Researcher: A tyrosine on one of the target's strands lies among side chains from both helices of a 63-residue minibinder. The target is a DUF2380 domain-containing protein from Hyphomicrobium.

Target sequence: MIAKRIVTLALAFALYPAAASAAQKAIIFPFDLIDQQQQFEIGLMPTGLDPEDKRRLEVITAELTKLIKDSGRYEVVDSAPIAKEIDDKSPIHKCNGCEDDLAKKVGADVAFIGTVRKASDVLFTVSIYVRDVANQKVINQGSSEIYGNTDKMWLRAVNYIVDRRLYADKGAK

Starting binder: SLIRLIRKLRYFLAIYRKFKRFVKRHKNGEPPLHEGPFPESDEEIEEVDKMFAKLFEKILKSA

Co-folded model of the target and the binder:
Amino acid sequence: MIAKRIVTLALAFALYPAAASAAQKAIIFPFDLIDQQQQFEIGLMPTGLDPEDKRRLEVITAELTKLIKDSGRYEVVDSAPIAKEIDDKSPIHKCNGCEDDLAKKVGADVAFIGTVRKASDVLFTVSIYVRDVANQKVINQGSSEIYGNTDKMWLRAVNYIVDRRLYADKGAK
Amino acid sequence: SLIRLIRKLRYFLAIYRKFKRFVKRHKNGEPPLHEGPFPESDEEIEEVDKMFAKLFEKILKSA
């Protein structure tokens, strides 16, 4: 009796709109840092990517990947076959349109590109862009300004942007 | 130089004032002026306030 009810609910979910189309394939590019401190001569330390900033970019790249996988809207493709080419062409947000070409090599239909703009050690802007690979244009984007250079705040920003774009964007303004 | 220090301090005060306005509204039970994730607890707010203090010290040392 309980097993029959569980199966009935599962079948109802399987028949909901997802059965109408195949899941799109997505590639998630590594987050890039944009250091505004040095652009405006307000930097407090000379050149180079702060190792903690680099580590945190990797943390939020993994979180974005997990959130997109868990959404059920996309099949996240393995970027390992082109990992060296991604590294060679980094930063991806400045690669003069290479993101669509790279996405095609792994059969992705959409590409996720993330950036963190560092205004100071305390103020950051996290942005995520979604590109339609075939049409070569941005179809969605989101940004969030955050206070704090912590994993918690950077992860909270990524979650906020994804939730707004994946679940609420089509019905919310 | 003194000019560069003044520019750094003005920039610092601009972003710090923005943060303190958020804190004041939060303590008053008022909605934030901007959408987005923000510090949600007094502990998180204090943590950010400490980061601003550290940034201020860095600016003074850069003179």

Modeller: Every structure and binding effect here, however believable, is computed rather than measured. Each mutant is compared with the template, the best binder so far.

Researcher: Would E44Q, in the binder's second helix, bind less well than the template?

Modeller: Yes, less well, as predicted. The glutamate forms salt bridges with target K152 and R156, which glutamine only grazes. The two side chains are similar in size, so the lost charge probably matters.

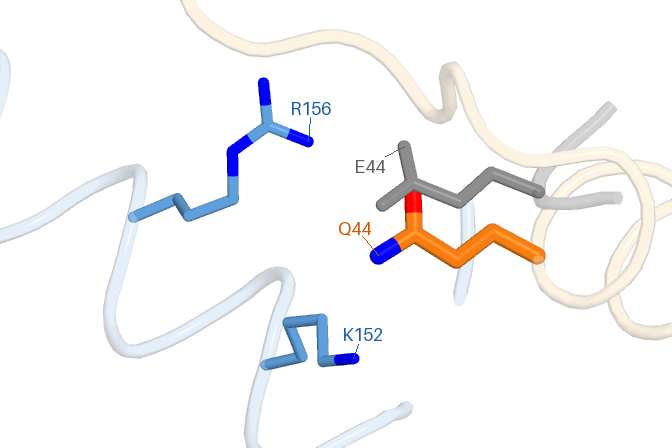
E44Q, with the old side chain gray, the new one orange, and target K152 and R156 blue. In every panel, a dashed line is a polar contact in that particular model; some don't hold up in repeat predictions, and the text doesn't count them.

Researcher: What consequence does Y11V/I15F, in the first helix, have for binding?

Modeller: Predicted binding is essentially unchanged. Valine rests against target M45, giving up tyrosine's contact with target I42 and its hydrogen bond to the A119 backbone. Phenylalanine keeps target L123 and adds S120. Losses and gains may cancel.

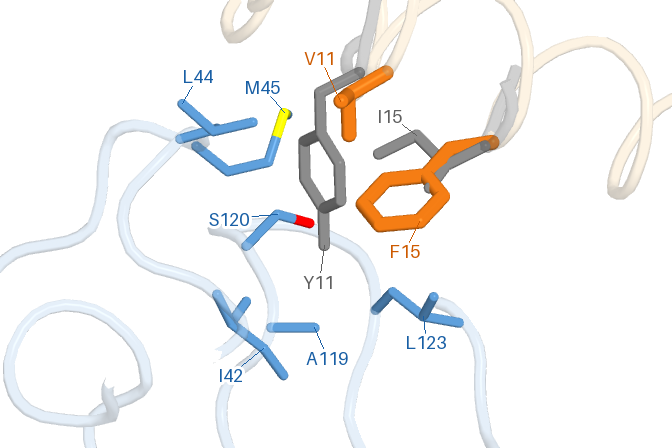
Y11V/I15F with target I42, M45, A119, S120 and L123.

Researcher: Does K18Q/E35D reduce binding?

Modeller: Yes, predicted binding falls sharply. In the template, first-helix K18 pairs with target E145 and lies against that tyrosine, Y147, while loop residue E35 pairs with target R164. The mutant has no reliable placement, and the edits' effects cannot be separated.

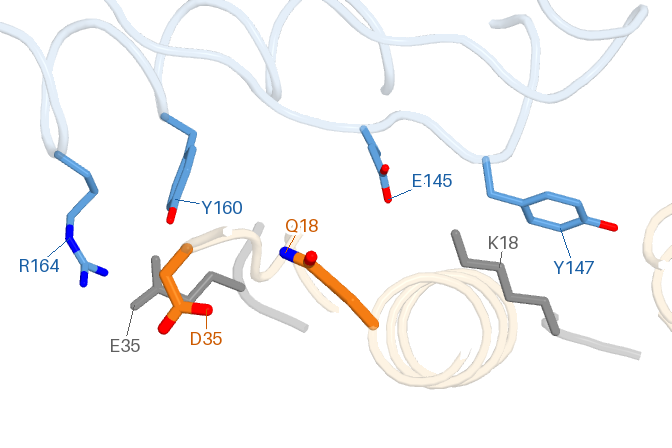
K18Q/E35D with target E145, Y147, Y160 and R164.

Researcher: Would ordering K18Y give me a better binder?

Modeller: No, a worse one is expected. Its position on the target is uncertain, but tyrosine has no positive charge to offer target E145, which may explain the loss.

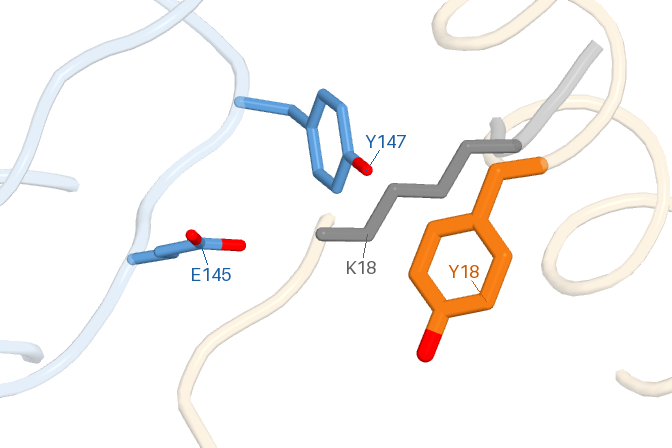
K18Y with target E145 and Y147.

Researcher: How does F19I/E40D alter the interaction?

Modeller: The modelled interaction is diminished. The template's first-helix F19 leans on target Y147, and its loop E40 on target R156. Removing a ring and shortening an acid could loosen either contact, though no dependable structure shows this.

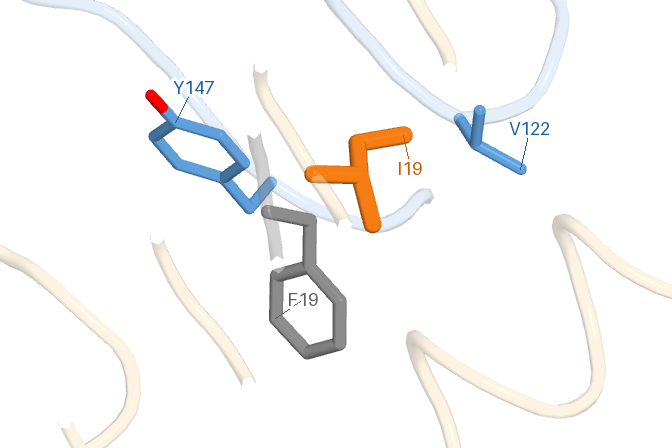
F19I with target V122 and Y147.

Researcher: In what direction, if any, would E47S/F52Y in the second helix move binding?

Modeller: Downward, by prediction. Binder E47 only brushes target T150, whereas F52 sits against target V122 and Y147. An added hydroxyl might suit that hydrophobic spot poorly, but the mutant's placement is unsure and either edit could be responsible.

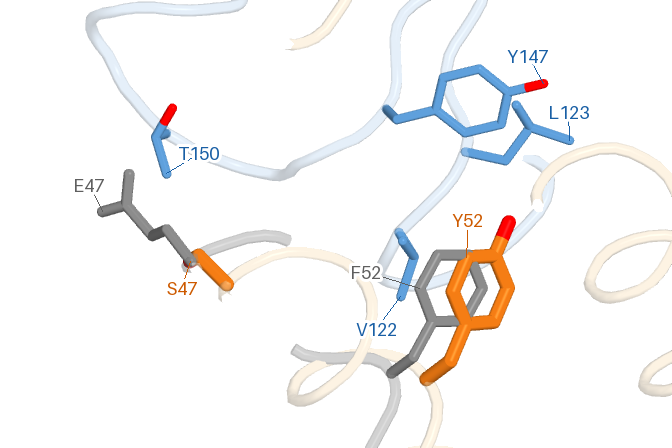
E47S/F52Y with target V122, L123, Y147 and T150.

Researcher: Would F12Q, in the first helix, bind less well than the template?

Modeller: No, it is predicted to bind far better. Phenylalanine has no lasting target contact, while glutamine lightly touches target Q37 and S120, polar neighbours that plausibly suit an amide. Elsewhere, binder K18, F22 and H34 gain packing against target L123, Y147 and E145 respectively, although binder E35 loses its salt bridge and P37 some packing. Glutamine's faint contacts alone hardly explain so large a gain. This mutant becomes the template.

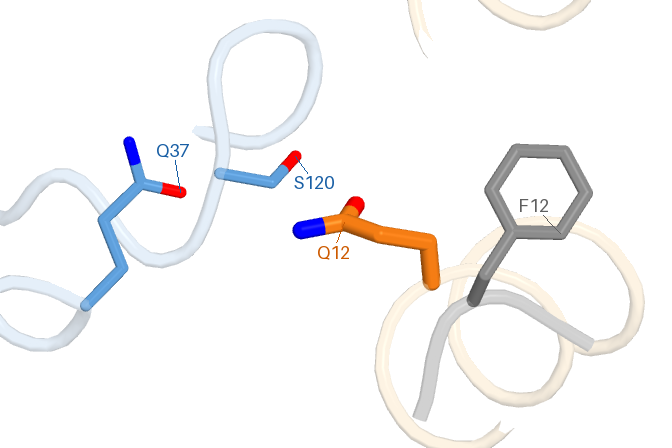
F12Q with target Q37 and S120.

Researcher: What does E35D/K50E do to binding?

Modeller: Computed binding stays about level, so the template is retained. Aspartate keeps the backbone hydrogen bond to target E145 and trades a hydrogen bond with target Y160 for a salt bridge with R165. Binder position 50, in the second helix, makes no consistent contact with either charge.

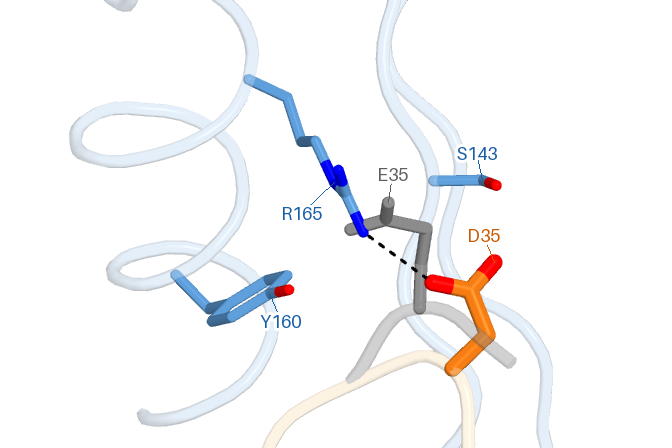
E35D with target S143, Y160 and R165.

Researcher: Does F52L reduce binding?

Modeller: Yes, greatly, in the prediction. Leucine still meets target V122 but no longer Y147. The binder's loop also loses its backbone bond to target E145 and its salt bridge to R156. Hydrophobicity alone seems insufficient here, and phenylalanine's size and shape probably help seat the binder.

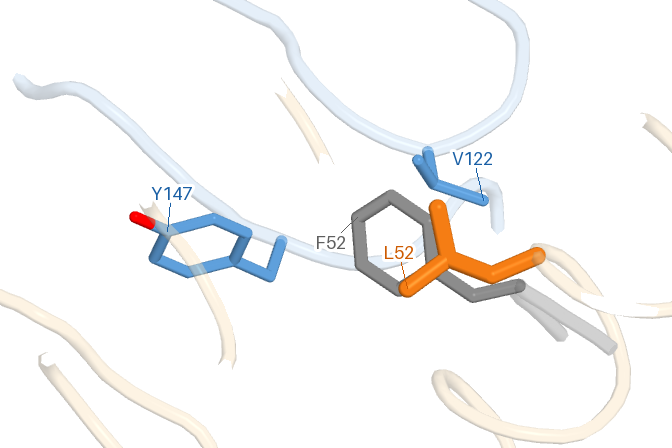
F52L with target V122 and Y147.

Researcher: Would E40K/E44H be a better binder to order?

Modeller: No, it is predicted to be worse. Both glutamates pair with target R156, and binder E44 also with target K152. The new lysine finds no stable partner, and histidine rests on target M153 instead. These basic target residues probably favor an acid nearby and may repel lysine.

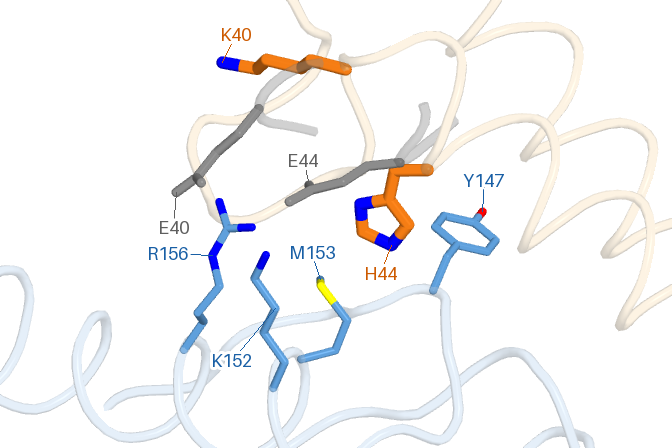
E40K/E44H with target K152, M153 and R156.

Researcher: How does K18E/H34E change the interaction?

Modeller: It is greatly diminished in the model. Binder K18 and loop residue H34 both bond to target E145, and neither glutamate does. Position 18 also loses target L123 and scarcely reaches Y147, while the loop's backbone bond to E145 disappears. Repulsion between acids is a likely cause, though each edit's share is unknown.

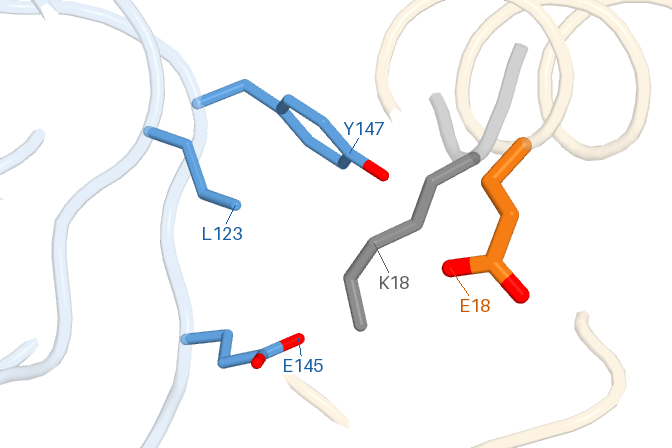
K18E with target L123, E145 and Y147.

Researcher: Which way, if at all, would K18R/L33I move binding?

Modeller: Steeply downward, as computed, with no trustworthy bound arrangement. Arginine keeps the charge, but its broader tip may fit poorly among target L123, E145 and Y147. Binder L33 has no regular target contact, yet isoleucine could reshape its loop, so the cause stays open.

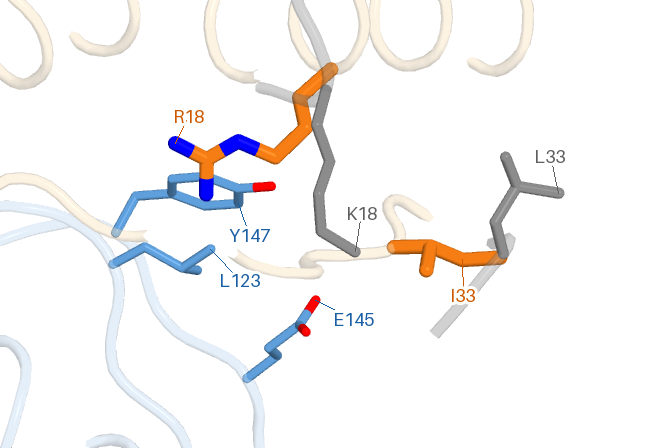
K18R/L33I laid onto the template's pose, with target L123, E145 and Y147.

Researcher: Would E35D/F38P bind less well than the template?

Modeller: No, better binding is predicted, and both edits carry forward. Aspartate keeps the hydrogen bonds to target E145 and Y160, adding packing against Y160 and a salt bridge to R165. Proline, like phenylalanine, only skims target R156, but may stiffen the binder's loop. Binder E44 and E47 also gain contact with target M153. Since E35D brings no gain alongside K50E, proline may contribute, but it is not tested alone.

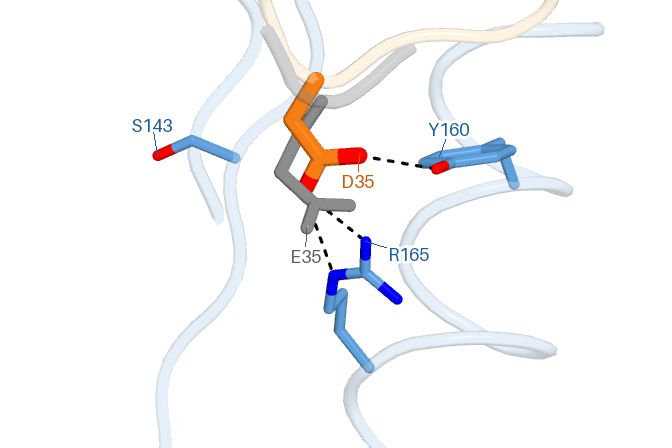
E35D with target S143, Y160 and R165.

Researcher: What consequence does K8V/E40Q have?

Modeller: Predicted binding becomes stronger, making this the template. In the first helix, valine lies against target L44, whereas lysine meets I42, and binder R4 gains a hydrogen bond to the target's G43 backbone. Glutamine gives up salt bridges with target K152 and R156 but hydrogen-bonds to R156 and stays against it. Charge at binder position 40 thus seems dispensable here, though neither edit can take sole credit.

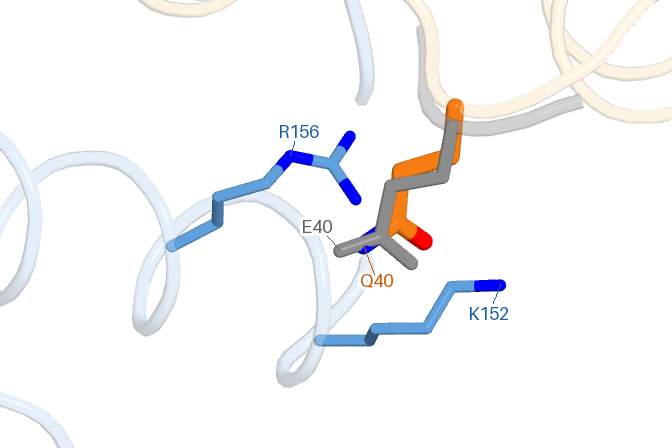
E40Q with target K152 and R156.

Researcher: Does K18Q/M51V reduce binding?

Modeller: Yes, the predicted drop is large. Glutamine hydrogen-bonds to target Y147 but loses lysine's packing and its salt bridge with target E145. In the second helix, methionine spans target V122, G148, N149 and M153, whereas the shorter valine meets just D121. Lost charge and lost reach could both contribute.

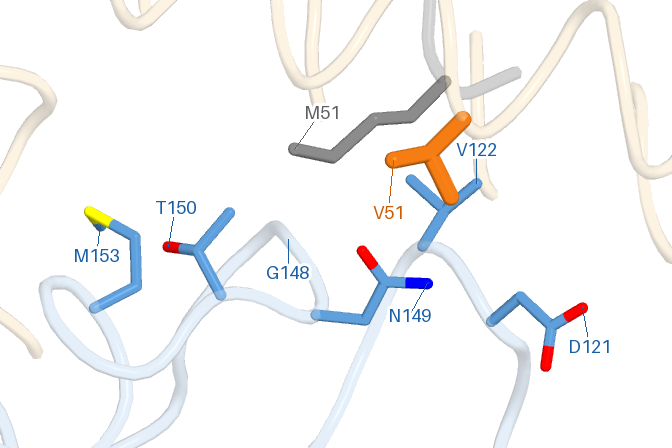
M51V with target D121, V122, G148, N149 and M153.

Researcher: Would ordering R4N give me a better binder than I have now?

Modeller: No, an equivalent one is expected, and the template stays. Asparagine, like arginine, touches target G43 and hydrogen-bonds to its backbone, which requires no charge. Binder L5 gains contact with target L44, without evident benefit.

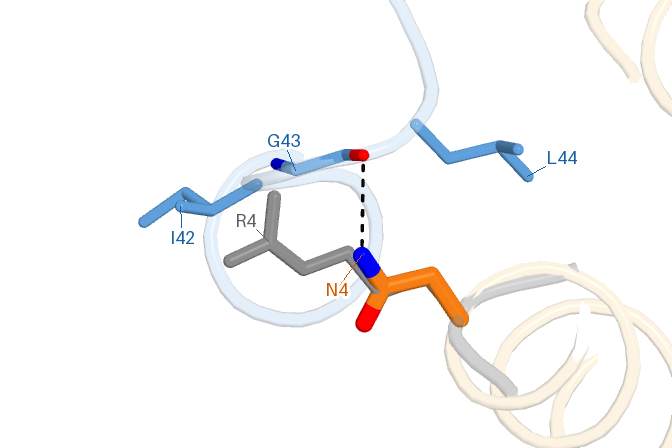
R4N with target I42, G43 and L44.

Researcher: Which design comes out best overall?

Modeller: The one carrying K8V/F12Q/E35D/F38P/E40Q. It is predicted to bind far better than the start, with a confidently modelled interface.

Final binder: SLIRLIRVLRYQLAIYRKFKRFVKRHKNGEPPLHDGPPPQSDEEIEEVDKMFAKLFEKILKSA

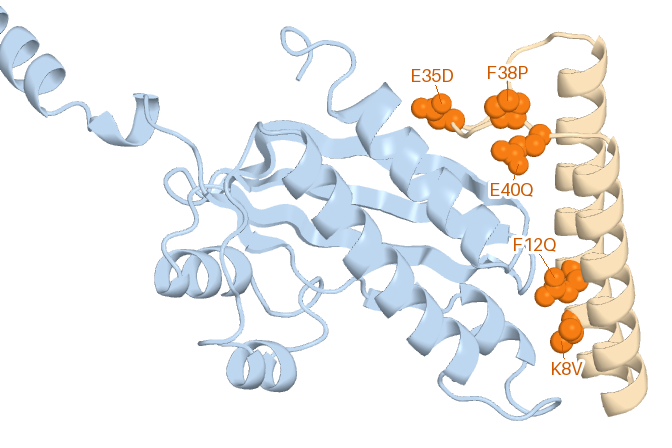
The final complex, with the target pale blue, the binder pale orange, and side chains that differ from the start as orange spheres.

Researcher: What does this target want from a binder?

Modeller: The predictions favor lysine at binder position 18, its charge meeting target E145 and its carbon chain lying against L123 and Y147. They favor hydrophobic cover nearby: binder F19, F22 and V48 around target Y147, with the long M51 and aromatic F52 against target V122.

On the polar surfaces, they favor glutamine at binder position 12, which in the final model hydrogen-bonds to target Q37 and S120, and an acid at binder position 44 facing target R156. The preferred binder loop combines D35, bonded to target E145, Y160 and R165, with P38 and Q40, though those edits are judged only in pairs. Binder position 4 accepts arginine or asparagine.

They argue against neutralizing binder E44, shrinking F52 or replacing K18. Every mutant lacking that lysine has weaker predicted binding, although only K18Y isolates the position.